Researcher: The target is a RimJ/RimL family protein N-acetyltransferase from Kordiimonadaceae: MLTTDRLILRPWVDADREPFAAINACADVMRYFPSVQTRAQSDATVDRQMKAQADRGYCFWAAEKREDGQFIGFIGIQDAPDYYSMKGGIEIGWRLAASTWGQGLAPEGARACLAYAFSKLGAPEVVAFTAKVNKPSMRVMEKIGMTRDLAGDFDHPMIDEGHPIRPHVLYRIKADAVLSC

The starting design is a 74-residue minibinder: SDDDDSGEPLTEAQFQKARRTSRAALYMYEQGDFESLAAAKRVARKLYRRVKRYPGDTKDYREIVAALEAFLAR

Predicted complex (target, then binder):
């Protein structure tokens, strides 16, 4: 469990399934993905995160507001694919309810995840991926100190050529950049 | 484009992008993003045909070709 001024980042519970399914059914939230999700697809994601937490002690954590206990989506980490990151690299990601945007919550939670990845896990670097047109997520990556790796550009293989969300970008931040020695 | 019958050799930049796209496909299968193995294999087969148009014989080429062949054999 990680805490910030406004957030608790915690393991998932069954009560999160219904509000998470609502987030994943929202067209605005899922704008940069191939489609909105069914309840079954959303629940499968929760199952994977519960297993990741049980197996490794970290996941894309459920994000809860401290003020009222409201579930608002996820902010968290998983193991990065070894072909995009150094051995031991961590992937960071977030997805928040549209009602919570514009308040700096994603950067706040993501900074806590970076600190955990570097200090607790000893990760050599953290990576993130998104559609090239997903400017809001790219701004969050930049706000938390990540830089774009142009050599990491790729296409989303499940999206047809010419579609605006097909081009994807890679951002990274290395442990020694945070230490600034 | 993905019209595989162009026959034109890939440049190194085109190959590297196709390689990274192929790696993303294999990763997305592991993440459960494909509806089935058959759906993932259809995408992988298109990417395999594309990367095979690269004329170089580099470590990156051999590794991605081997990865795609192993996946397609599943």

Where does it sit?

Modeller: Its first helix lies against two target stretches, Gln78 to Glu91 and Ala151 to Met158. Every structure here, and every verdict on binding, is computed rather than measured.

Researcher: Binder Ala25, in that helix, rests on target Pro157, while loop residue Asp33 grazes target Met158. Would you expect A25E with D33N to loosen the hold?

Modeller: Yes, the predicted hold loosens greatly, although both contacts persist. A charged glutamate may be costly against nonpolar proline, but the two changes aren't separated.

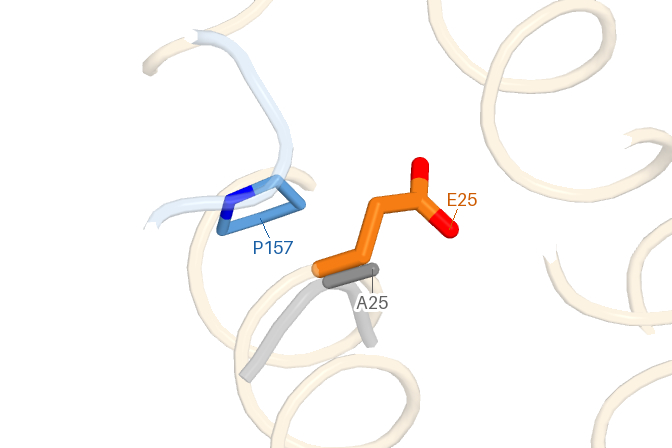
A25E beside target Pro157, with the old side chain gray, the new one orange and the target blue. The close-ups each come from a single predicted structure, whose polar contacts are dashed; the text follows the consensus of the predictions, so the two can differ.

Researcher: Binder Arg23, in the first helix, forms a salt bridge with target Asp82 and leans on Tyr83. How does R23F alter recognition?

Modeller: Predicted recognition improves, making this the best design so far. Phe23 lies against target Tyr83 and hydrogen-bonds to it through its own backbone, while binder Tyr27 gains target Phe129. Aromatic packing probably outweighs the lost salt bridge.

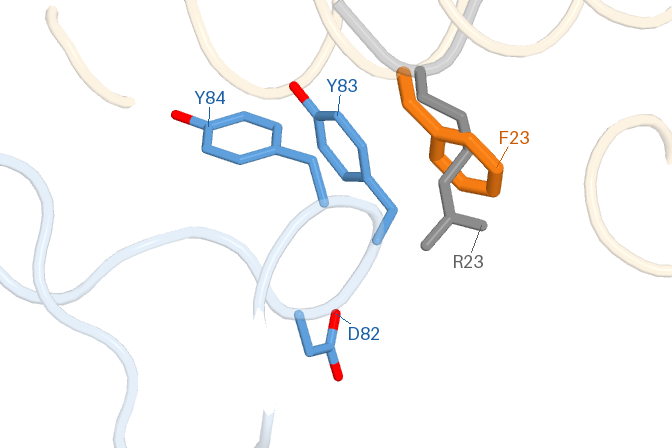
R23F near target Asp82, Tyr83 and Tyr84.

Researcher: Would F23Q with Q31F likely compromise the hold? They replace that ring on target Tyr83 and a glutamine whose backbone bonds to target Arg48.

Modeller: Yes, likely compromising it. Gln23 still touches Tyr83, but both backbone bonds disappear, and binder Tyr27 loses target Glu91 and Phe129. Either change could be responsible.

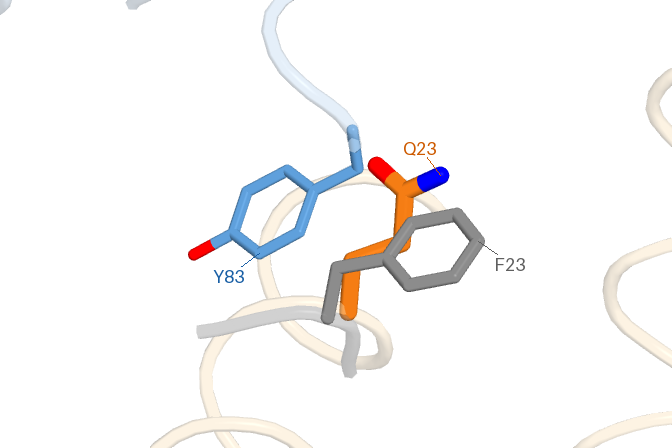
F23Q beside target Tyr83.

Researcher: Binder Lys17 pairs with target Asp155 and touches Phe154; binder Ala24 meets Phe154 and Pro157. Should K17P with A24P loosen the hold?

Modeller: Yes, sharply, in the prediction. Pro17 has no stable contact, and Pro24 meets target Tyr83 and Phe154. Besides removing a salt bridge, the prolines probably strain the first helix, since they cannot donate backbone hydrogen bonds.

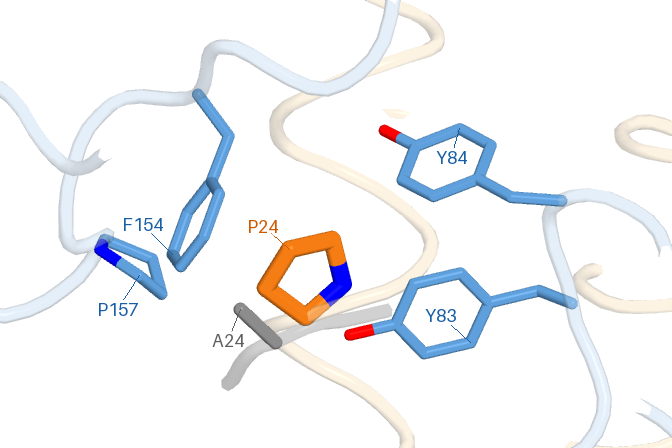
A24P among target Tyr83, Tyr84, Phe154 and Pro157.

Researcher: In the binder's loop, Gly32 brushes target Arg48 and Phe34 rests on target Met158. How do G32W and F34M affect recognition?

Modeller: Modelled recognition is far worse. Trp32 engages Arg48, but Met34 has no lasting contact. Losing the ring on Met158 may hurt, as may losing glycine's flexibility.

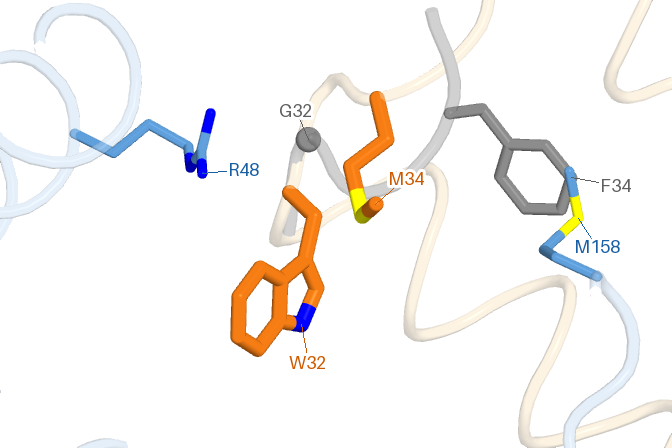
G32W and F34M with target Arg48 and Met158.

Researcher: Binder Phe23 sits on target Tyr83, while Leu37, in the second helix, has no regular partner. Would F23Y with L37K compromise the hold?

Modeller: Unlikely; the predicted hold stays about the same, so neither is kept. Tyr23 reproduces phenylalanine's contacts and Lys37 stays clear of the target, suggesting the extra hydroxyl is simply tolerated.

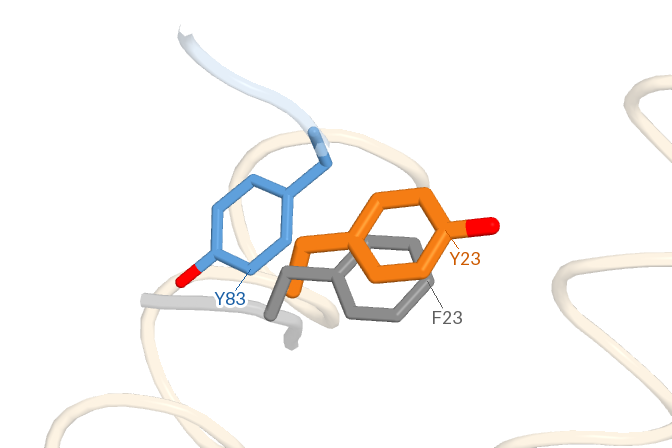
F23Y beside target Tyr83.

Researcher: Binder Thr21 hydrogen-bonds to the backbone of target Asp155 and touches Pro157; binder Gln31's backbone bonds to target Arg48. Would you expect T21V with Q31E to loosen the hold?

Modeller: Yes, the prediction is far worse, with no reliable placement of the binder. Valine lacks threonine's hydroxyl and glutamate adds charge, but there are no dependable contacts to test either explanation.

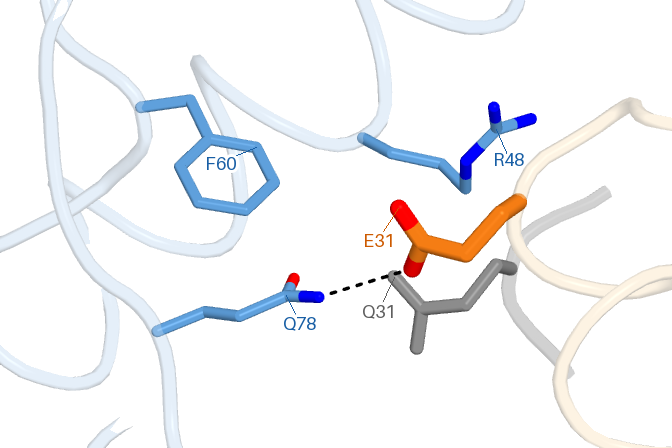
Q31E with target Arg48, Phe60 and Gln78.

Researcher: Binder Arg20 bonds to the target backbone at Ala151 and Asp153, and binder Phe23 meets Tyr83. How does R20K with F23W alter recognition?

Modeller: Computed recognition worsens. Trp23 keeps the Tyr83 contacts; Lys20 gains a backbone bond to target Tyr84 but loses Asp153. That loss or tryptophan's bulk could explain it.

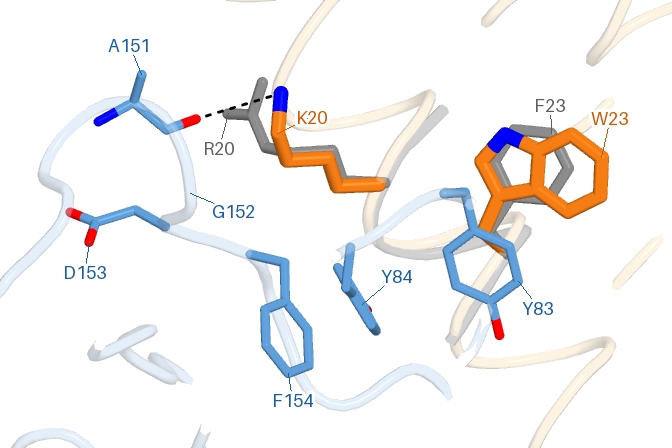
R20K and F23W near target Tyr83, Tyr84, Ala151 and Asp153.

Researcher: Would F23Y with A24Y compromise the hold? The binder's phenylalanine touches target Tyr83, its alanine Phe154 and Pro157.

Modeller: Unlikely; the hold is predicted to tighten, and this becomes the best design so far. Tyr23 stays on Tyr83, while Tyr24 reaches target Tyr84, Phe129, Phe154 and Pro157. Since the earlier F23Y variant was neutral, Tyr24 filling an aromatic hollow is a plausible explanation, though it isn't tested alone.

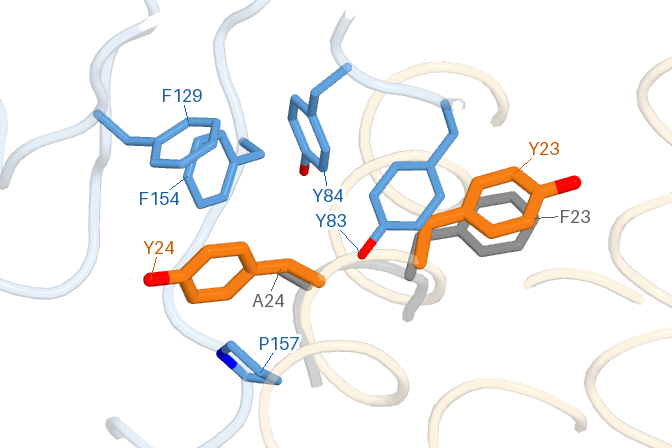
A24Y and F23Y among target Tyr83, Tyr84, Phe129, Phe154 and Pro157.

Researcher: Binder Tyr24 occupies that hollow, and Tyr27, one turn along, hydrogen-bonds to target Gln78 and Glu91. Should Y24E with Y27F loosen the hold?

Modeller: Yes, the modelled hold is much looser. Glu24 bonds to target Tyr83 but loses Tyr84 and Phe129, while Phe27 only skims Tyr83. Charge in the hollow and the missing hydroxyl at 27 may both cost.

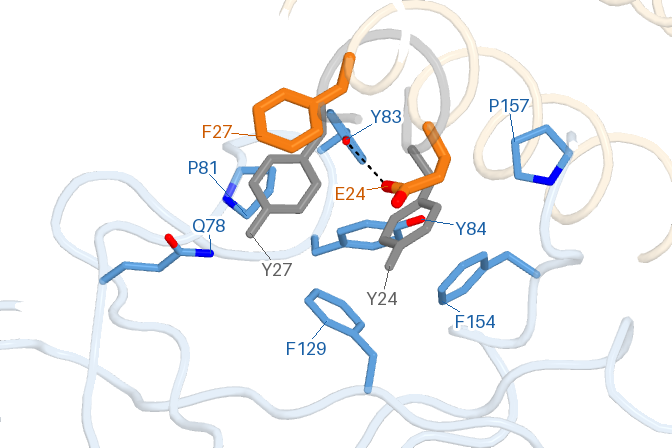
Y24E and Y27F near target Gln78, Tyr83, Phe129 and Phe154.

Researcher: Binder Thr21 bonds to target Asp155, and binder Met28 covers target His156, Pro157 and Met158. What do T21F and M28E do to recognition?

Modeller: Predicted recognition deteriorates greatly, and no trustworthy arrangement emerges. Possibly phenylalanine crowds a snug polar position, or glutamate suits methionine's largely nonpolar patch poorly.

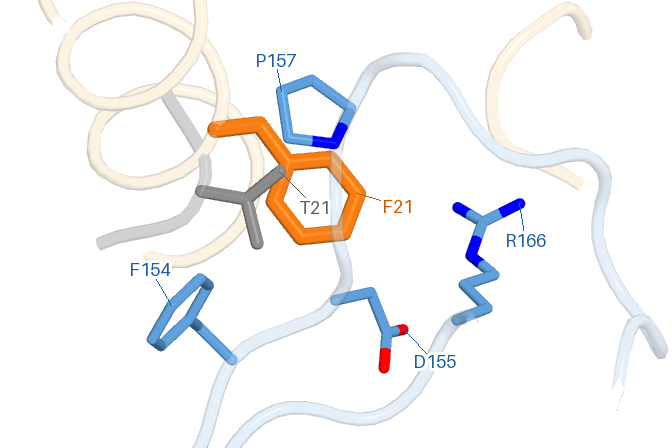
T21F with target Phe154, Asp155, Pro157 and Arg166.

Researcher: Binder Phe34 lies against target Met158. Would F34D likely compromise the hold?

Modeller: Yes, a weaker hold is expected. Asp34 hardly reaches Met158, and binder Ser1 now touches target Glu161. A short, charged side chain probably cannot replace the ring's nonpolar packing.

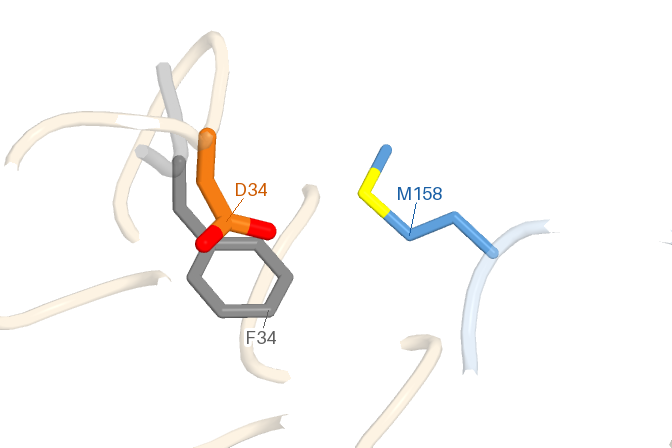
F34D beside target Met158.

Researcher: Binder Ser1 has no stable contact in the best design so far, and Tyr23 rests on target Tyr83. Would you expect S1N with Y23V to loosen the hold?

Modeller: Yes, it is predicted to loosen. Val23 touches target Tyr83 and Tyr84, Asn1 grazes target Glu161, and neighbouring contacts shift both ways. The contacts don't settle why, though valine lacks a ring and favors helices less.

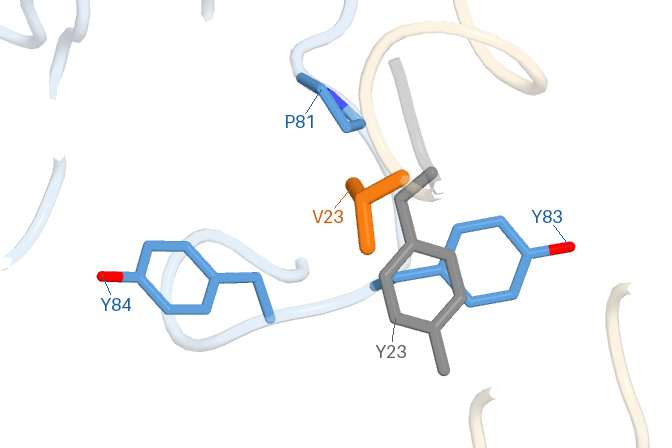
Y23V near target Pro81, Tyr83 and Tyr84.

Researcher: Binder Thr21 and Ala25 both touch target Pro157, with the threonine also bonding to Asp155. How does T21P with A25L alter recognition?

Modeller: Computed recognition worsens greatly. Both replacements touch Pro157, but the hydrogen bond disappears and binder Val43 loses Pro157. Proline may distort the helix, and leucine may crowd the site.

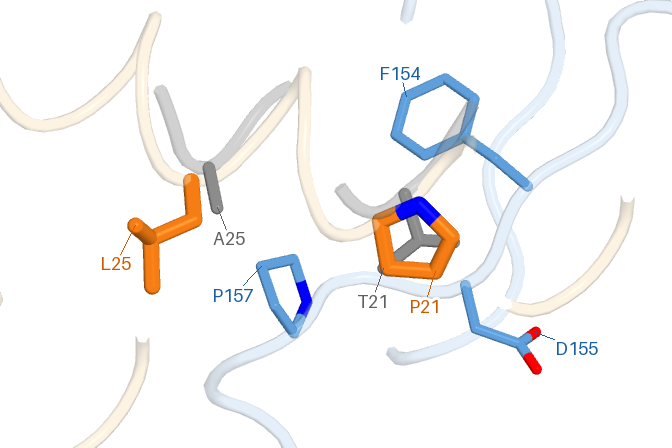
T21P and A25L with target Phe154, Asp155 and Pro157.

Researcher: Binder Arg20 bonds to target Tyr84, Ala151 and Asp153; Ala39, in the second helix, has no persistent contact. Would R20N with A39Q compromise the hold?

Modeller: Unlikely; the predicted hold tightens, giving a new best design so far. Asn20 keeps the bonds to the target backbone, hydrogen-bonds to Tyr84 and nestles against Tyr84 and Phe154. Gln39 reaches target Met158. The compact amide, the added contact or both may help.

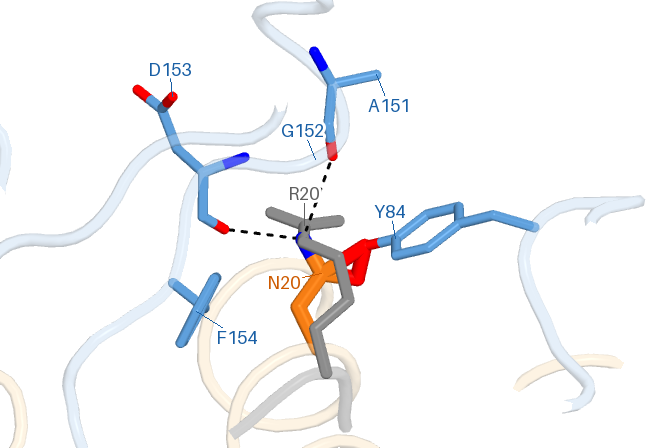
R20N among target Tyr84, Ala151, Asp153 and Phe154.

Researcher: Asp3, in the binder's tail, forms a salt bridge with target Arg166 but lies against negatively charged Glu161. Should D3E loosen the hold?

Modeller: No, the modelled hold is essentially unchanged, and Asp3 stays. Glu3 has no lasting contact, so losing an attraction and a repulsion may cancel out.

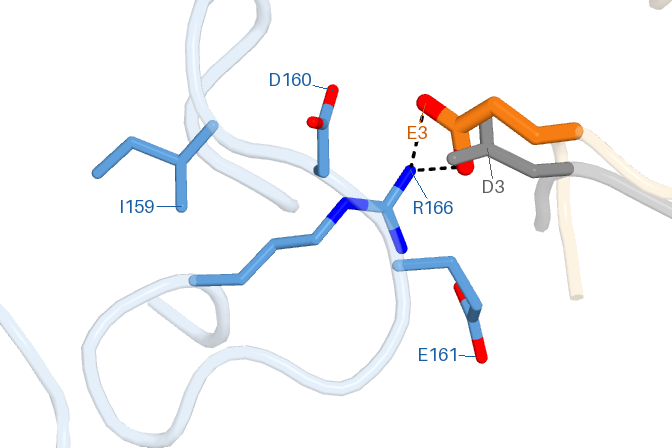
D3E near target Glu161 and Arg166.

Researcher: Binder Tyr24 contacts target Phe129, Phe154 and Pro157. How does Y24L affect recognition?

Modeller: Predicted recognition is far worse. Leu24 touches target Tyr83, Phe129 and Phe154 but misses Pro157. Being nonpolar seems insufficient; the hollow probably needs a ring's reach and flat face.

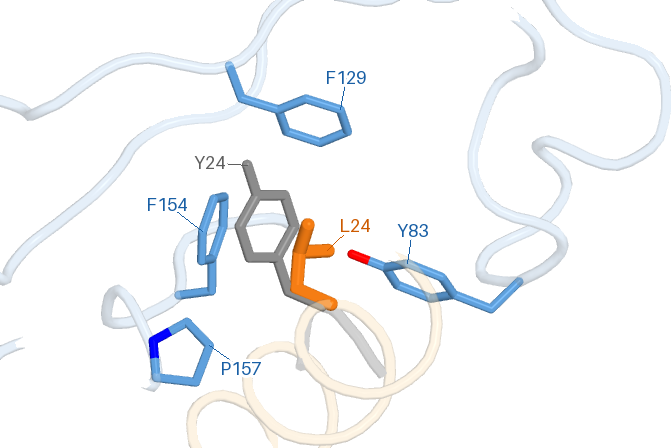
Y24L among target Tyr83, Phe129, Phe154 and Pro157.

Researcher: Binder Val43, in the second helix, touches target Pro157. Would V43W likely compromise the hold?

Modeller: Yes, it is expected to weaken. Trp43 keeps Pro157 and adds target Met158, so the contacts alone don't explain it. Its bulk may disturb how the binder's helices fit together.

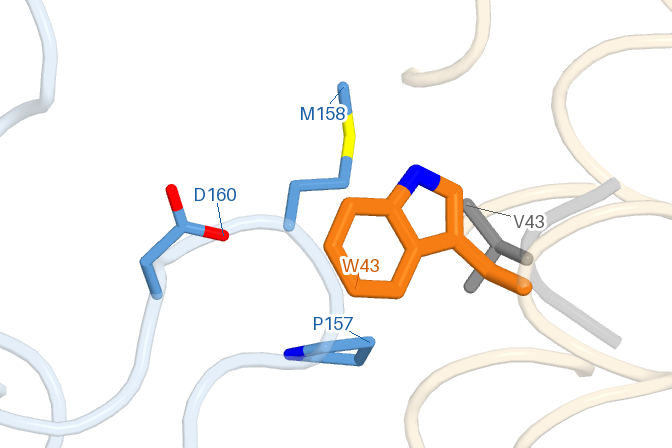
V43W near target Pro157, Met158 and Asp160.

Researcher: Which design is best overall?

Modeller: The one carrying R20N, R23Y, A24Y and A39Q relative to the start: SDDDDSGEPLTEAQFQKARNTSYYALYMYEQGDFESLAQAKRVARKLYRRVKRYPGDTKDYREIVAALEAFLAR

It is predicted to be far better than the starting design, and its interface is modelled with confidence.

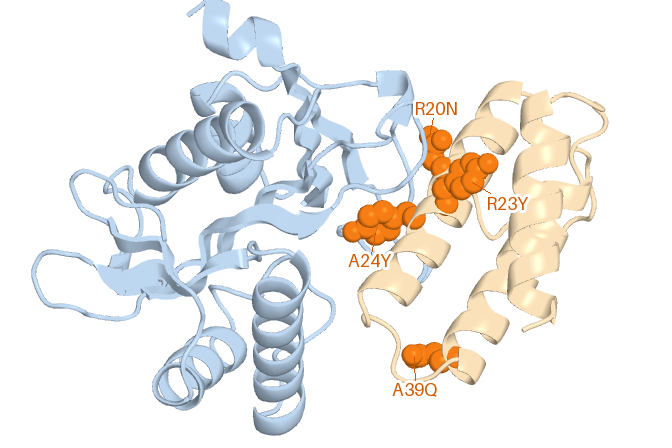
The final complex, with the target pale blue, the binder pale orange and side chains differing from the start as orange spheres.

Researcher: What does this target want from a binder?

Modeller: The predictions favor an unbroken first helix presenting tyrosine at 24 to target Phe129, Phe154 and Pro157, and phenylalanine or tyrosine at 23 to target Tyr83. They also favor binder Phe34 against target Met158.

With less certainty, because these changes come in pairs, they favor hydrogen bonds around that core: binder Asn20 and Thr21 to the target backbone, and Tyr27 to target Gln78 and Glu91. Binder Ala25, Met28 and Gln39 help enclose the target's Pro157 and Met158.

They disfavor leucine at 24, aspartate at 34 and tryptophan in place of compact Val43. The paired variants also caution against prolines in the first helix, replacing Thr21, and acidic side chains facing the nonpolar patch around target Pro157.